Refining a minibinder against ribosome maturation factor RimP

The target is RimP from Actinomycetes: MKKESIVAAIEPAINELNLFLEDVVITLAGKHSMLRILIDGETGLSMDQVTEASFKISEIIDQLPEIGQTPFTLEVSTPGAEYPLTLPRHWFKNLNRLVSVTLLNGEKFVSRITSIENDQITFSDAKANITSAKVSDIKSAYVEIEFK

The starting design is an 80-residue minibinder: SPIPEPYRRMIVRLKRSLGADLSLDEFLDRYPAEIERRAREHDPDVRNVVARREVGRPIRVYLLLADGNPILDRVVPGPQ

In silico complex, binder last:
């Protein structure tokens, strides 16, 4: 079972649902495989949207000859906080979220995304201090989970 | 104890606003779409919708809360 074959099989159907395929992750545990399919939209996904996508992906995967008789678990989900912000749609989707940012110069901070204009992102921290960074100056960024 | 307090308060408040004379467990079973909608309106930390399927079994779908607890856990038919 190869990631590239799975991507080629399922991505067109995901796109027809107006969704993005964010990743395919295959994990082996002895003779049992976990197949994780990360999907997302321009806005948050409902349970009904994830259900529809999961049904369609299951149909396609059940017909693939390379699946064979190896037991596997299929998981279709939206990305979690561990998934980095790398594309413009990732930044736009997470407007007003708290993020942990590492700059190429080594500077690190935790701040809230307040605006995104072209390739420049503006942040505000809890004390209302405003900072900006160009996407090209950002080494990595991750959403911080907040509890109320 | 399976539902974190902020979500539990939201769900109880929603149940009362709809006039639903049900137990909390019955309300969770009967009104999943309304609970999902309200959770997303009031708590941006509801991050993940997860669907899991084992070969030859139905699809399990749930909301995963920020602390890792699943809610609105339901089962729907998989492909035939």

The site combines an exposed strand of the target, roughly F72 to S77, with a neighbouring helix that carries M47, T51, S54, F55 and D62. The binder's first strand pairs with the target through backbone hydrogen bonds, from binder V49, A51 and R53 to target T78, V76 and L74, respectively. Several binder side chains gather around target M47, while binder R53 and D45 form salt bridges with target D62 and R97.

All structures and binding outcomes described here are computed, not measured. Each trial alters the parent, meaning the best design so far, and substitutions always refer to the binder.

Trial 1. L63→M, in the second strand, ranks lower than the parent. The leucine rests against target M47, and with methionine in its place the model cannot position the binder confidently. Both side chains are hydrophobic, so leucine's particular shape may matter here. The starting design remains the parent.

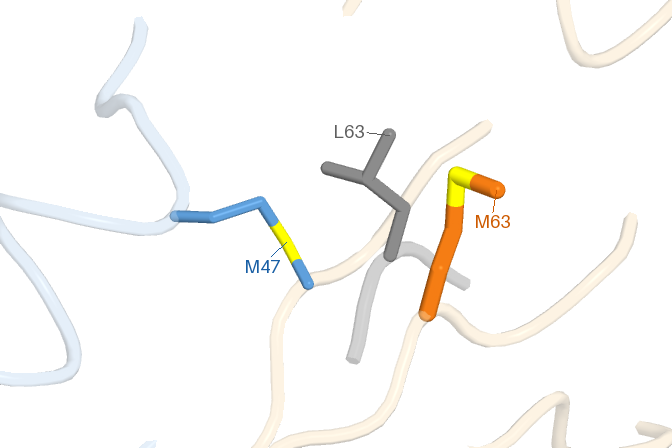
L63→M beside target M47, with the old side chain in gray, the new one in orange and the target residue in blue. Here and below, any dashes link polar atoms that lie close in one sampled model; some don't hold up in repeat predictions, and the text doesn't count them.

Trial 2. D43→Q and R52→F together score far below the parent and are dropped. Binder D43 lies in a loop without a lasting target contact, whereas R52, in the first strand, lies against target E75. The variant has no reliable bound structure. Removing a positive charge beside a glutamate is a plausible cost, but this trial cannot separate the two substitutions.

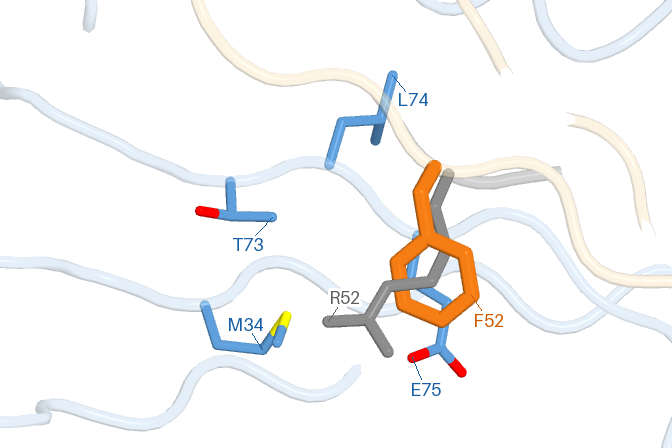
R52→F with target M34, T73, L74 and E75.

Trial 3. A51→W, in the first strand, improves predicted binding. Alanine offers only backbone hydrogen bonding to target V76. Tryptophan keeps this and adds side-chain contact with target T51, S54 and F55 on the helix and L74 and V76 on the strand, so its broad ring probably fills a groove that a methyl group leaves empty. Nearby contacts adjust: binder R52 shifts from target E75 to T73, binder R53 from target S58 to L74, and binder V55 from target F72 to P71. This variant becomes the parent.

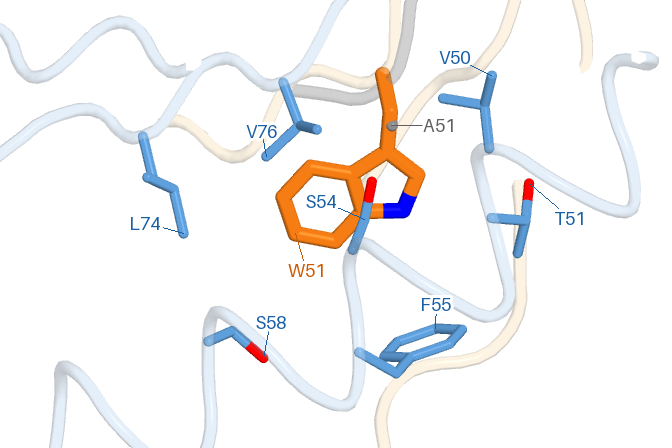
A51→W among target T51, S54, F55, L74 and V76.

Trial 4. With R53→Y, the design ranks far worse. In the parent, this first-strand arginine forms a salt bridge with target D62, lies against target L74 and pairs with that leucine's backbone. The tyrosine variant cannot be placed with confidence. A hydroxyl can donate a hydrogen bond but brings no positive charge, which may be what this spot requires. R53 stays.

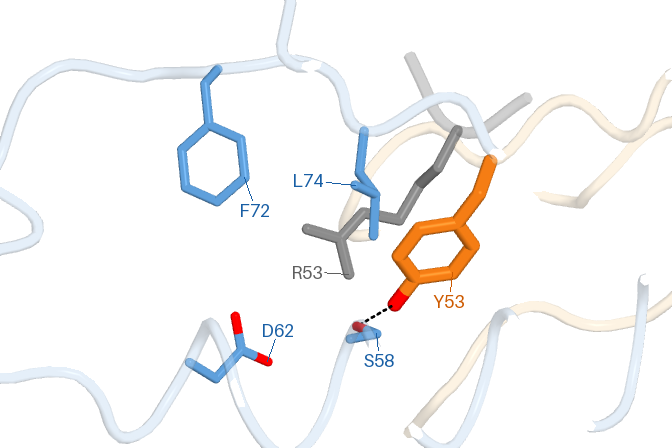
R53→Y near target S58, D62, F72 and L74.

Trial 5. R53→F also scores far below the parent and is discarded. Phenylalanine could in principle cover target L74, but it has nothing to offer the carboxylate of target D62, and the model finds no convincing complex. An aromatic ring, with or without a hydroxyl, appears to be a poor exchange for the salt bridge.

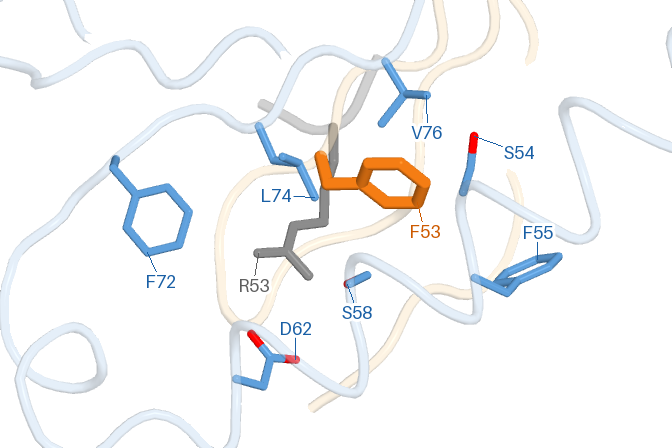
R53→F with target F55, S58, D62, F72 and L74.

Trial 6. Combining E36→H with L63→V greatly reduces predicted binding, so the parent stands. Binder E36, on the third helix, touches target S46 and M47 and hydrogen-bonds to the M47 backbone, while binder L63 meets the same methionine. The variant's placement is uncertain. Histidine lacks the carboxylate and valine has less reach than leucine, so either could disturb this patch.

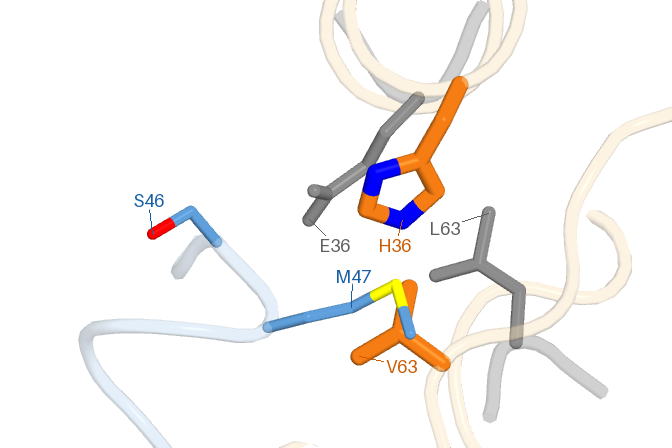
E36→H and L63→V laid onto the parent's pose, beside target S46 and M47.

Trial 7. E36→D with V50→D ranks far lower and is not kept. In the parent, binder V50 sits in the first strand against target E75 and S77. No dependable structure emerges for the variant, but aspartate at 50 would probably face the like charge of target E75. Aspartate at 36 keeps its charge yet may be too short to reach the backbone of target M47.

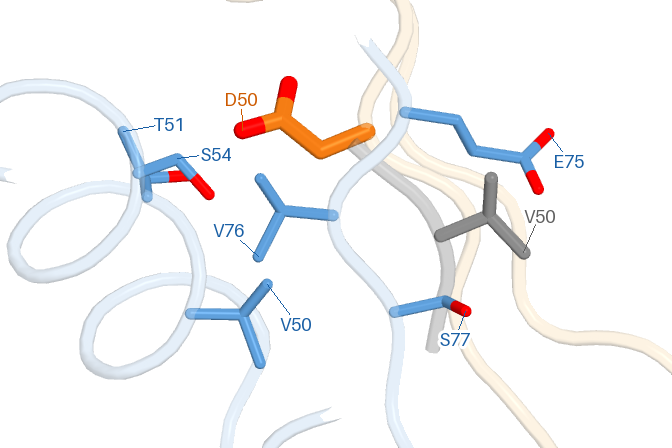
V50→D laid onto the parent's pose, near target E75, V76 and S77.

Trial 8. L28→I and V75→E together score above the parent. Position 28 is in the binder's second helix and position 75 in its third strand, and neither holds a steady contact with the target before or after. The contacts do not explain the gain or show which substitution supplies it. Both are carried forward.

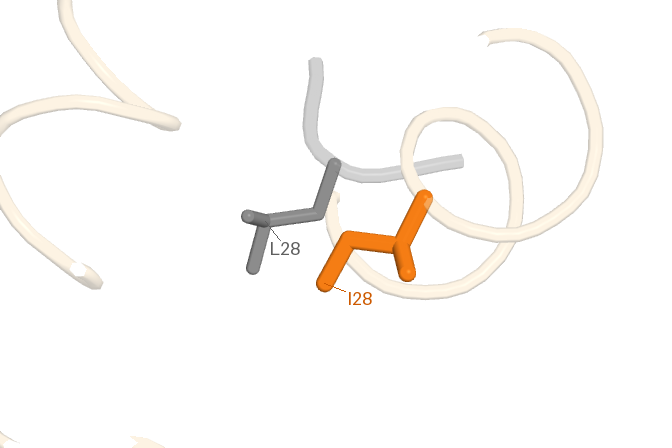
L28→I, with no target residue close enough to be drawn.

Trial 9. E36→N plus R47→D makes the design much less likely to bind, by the model. Asparagine loses the glutamate's contacts with target S46 and M47, and binder R40 loses its hydrogen bond to the backbone of target L45. In the loop, aspartate at 47 removes a positive charge near target R97, but gives up hydrogen bonds to target T78 and N94 and rests on G80 and A81. New links from binder R53 to target S58 and binder R74 to target D48 apparently do not compensate. Neither substitution is kept.

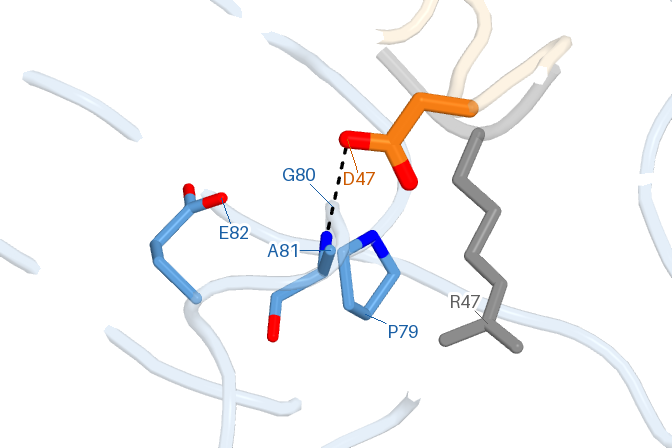
R47→D near target P79, G80, A81 and E82, with the parent laid onto the new pose.

Trial 10. R53→A ranks far worse than the parent. The salt bridge to target D62 and the pairing with target L74 disappear, leaving alanine with a backbone hydrogen bond to target T73. Farther along, binder V49 loses its backbone pairing with target T78, and binder R47 rearranges. Taken with the aromatic replacements, this suggests that arginine's charge and reach help hold the whole strand in place. R53 is retained.

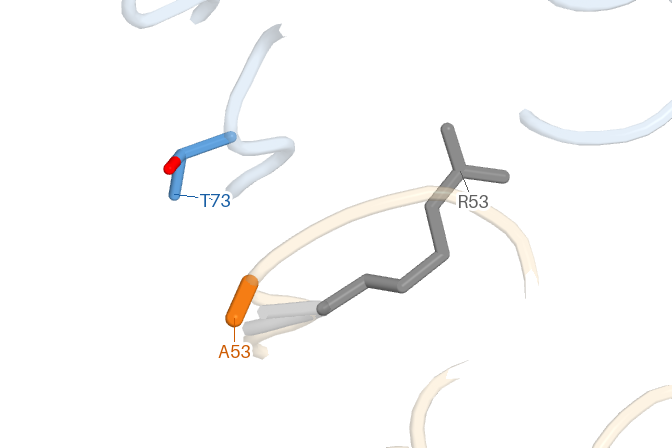
R53→A beside target T73, with the parent laid onto the new pose.

Trial 11. L65→D ranks higher and gives the next parent. This loop position makes no consistent contact with the target as either leucine or aspartate, so the interface offers no direct explanation. Aspartate often suits turns and exposed loops, and it may favor the binder's own fold, though that is conjecture.

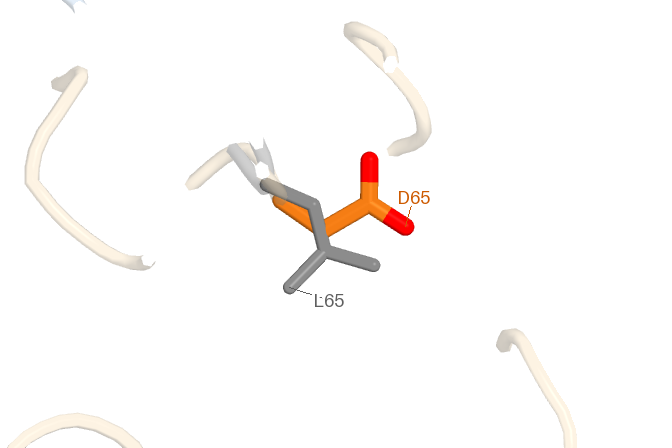
L65→D, with no target residue within drawing distance.

Trial 12. The reversion W51→A sharply reduces predicted binding. Backbone pairing with target V76 survives, but the ring's contacts with target T51, S54, F55, L74 and V76 vanish. Among other shifts, binder R52 returns to lying against target E75, and binder P44 leaves target R97. This single substitution supports the idea that filling the groove matters, and W51 stays.

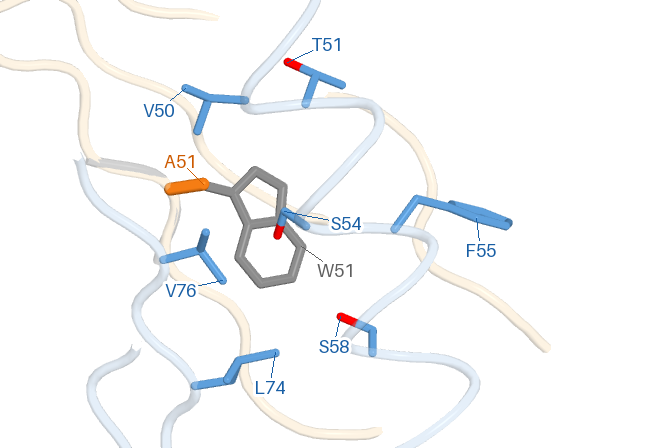
W51→A among target T51, S54, F55, L74 and V76.

Trial 13. R40→S together with V49→F scores far below the parent, which is retained. Binder R40 reaches from the third helix to the backbone of target L45, and binder V49 nestles against target M47 and V50 while pairing with T78. The model settles on no clear arrangement for the variant. Serine is probably too short to keep the hydrogen bond, and phenylalanine may crowd the valine's space. Either could be responsible.

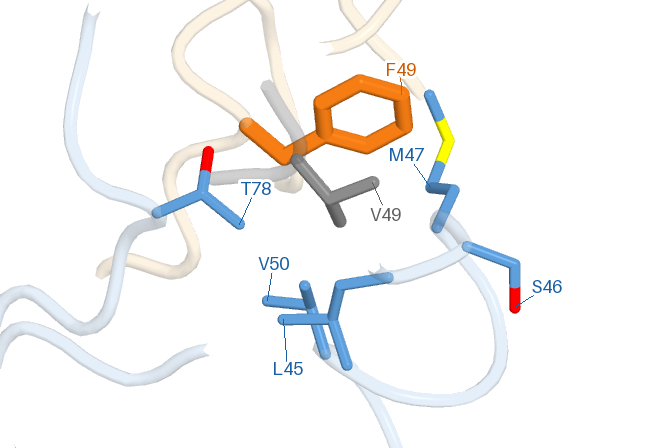
V49→F with target L45, S46, M47, V50 and T78.

Trial 14. With E36→Y and W51→Y, the design ranks far lower and is set aside. The parent uses these positions to bond to the backbone of target M47 and to fill the groove beside target F55, and the variant yields no trustworthy complex. Because both change at once, the trial does not show whether tyrosine alone could serve at 51.

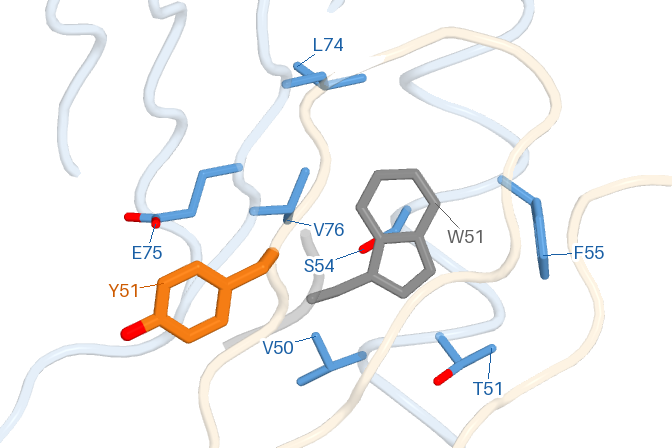
W51→Y laid onto the parent's pose, among target T51, S54, F55, L74 and V76.

Trial 15. D43→N with V76→A leaves predicted binding about the same. Asparagine at 43 grazes target F147 and K148, where aspartate has no steady partner. Binder V76 lies against target F55, whereas alanine only brushes target T51, and binder P44 loses contact with target R97. These loop positions seem tolerant of the pair, unless opposing effects cancel. The parent is unchanged.

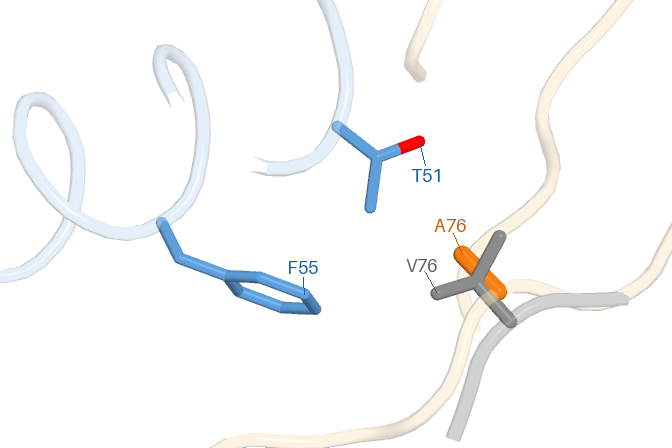
V76→A near target T51 and F55.

Trial 16. P44→R and V49→T together rank far worse and are rejected. Binder P44, in a loop, leans on target R97, and arginine there brings two positive charges together. Threonine at 49 keeps the valine's contacts but sets a hydroxyl against nonpolar target M47 and V50. Binder R47 also loses its hydrogen bond to target N94, while binder R53 gains one to target S58. Charge repulsion, burial of a polar group, or both may account for the drop.

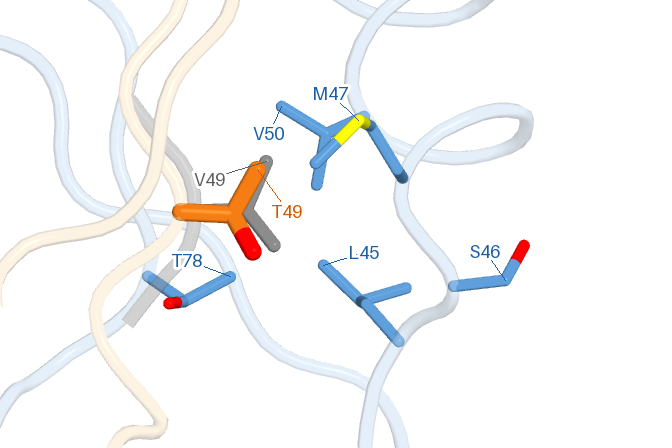
V49→T with target L45, S46, M47, V50 and T78.

Trial 17. R52→L leaves the design far less likely to bind, by the model. In the current parent, R52 lies along target T73 and forms a salt bridge with target E75. The leucine variant cannot be positioned reliably. This time position 52 changes alone, and the result suggests that a hydrophobic side chain suits this polar face poorly, which also fits the phenylalanine of trial 2. R52 is kept.

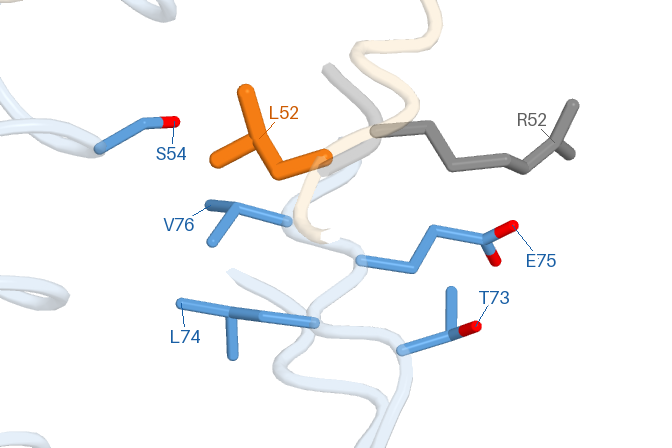
R52→L laid onto the parent's pose, near target T73, L74 and E75.

Trial 18. V49→A with E54→G scores below the parent and is not adopted. Alanine gives up the valine's contacts with target M47, V50 and T78, only skimming target V76 and S77. Glycine, in the loop after the first strand, trades contact with target T73 for a faint touch on F72. The binder shifts, so that its N48 takes over much of the valine's role and its R47 loses hydrogen bonds to target T78 and N94. Lost hydrophobic bulk or a looser loop could let the strand slip.

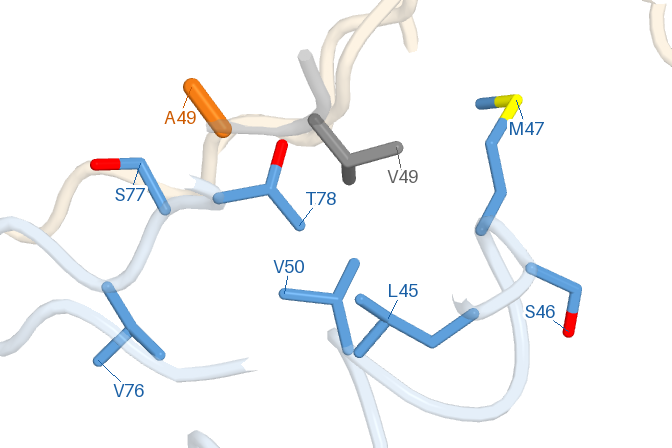
V49→A near target M47, V50, V76, S77 and T78.

The best design is the parent established in trial 11. It carries L28→I, A51→W, L65→D and V75→E, ranks far better than the starting design, and has a confidently predicted interface.

Its sequence is: SPIPEPYRRMIVRLKRSLGADLSLDEFIDRYPAEIERRAREHDPDVRNVVWRREVGRPIRVYLLDADGNPILDREVPGPQ

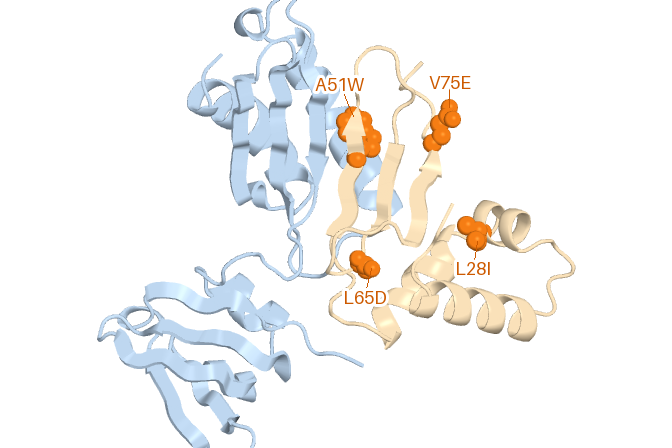
The final complex, with the target in pale blue, the binder in pale orange and the side chains that differ from the start as orange spheres.

The predictions favor a binder whose first strand pairs with the backbone of target L74, V76 and T78, with side chains matched to the surface on either side. The clearest preferences come from single substitutions. Binder position 51 favors a large aromatic, tryptophan, in the groove between the target's helix and strand. Positions 52 and 53 favor arginines, which reach target E75 and D62. Leucine at 52, and alanine or an aromatic ring at 53, greatly reduce predicted binding.

Around target M47, the favored design keeps a compact hydrophobic valine at binder position 49, leucine at 63, and E36 and R40 hydrogen-bonded to the target backbone. Of these, only position 63 is tested alone, so the case for the others is less direct. The same caution applies to avoiding a negative charge at binder position 50, near target E75, and a positive one at binder position 44, near target R97, where binder D45 already supplies an opposite charge.

Away from the interface, aspartate at binder position 65 and the pair of isoleucine at 28 and glutamate at 75 improve predicted binding for reasons the contacts do not reveal. Such positions are worth exploring, provided the strand pairing, the filled groove and the flanking salt bridges stay intact.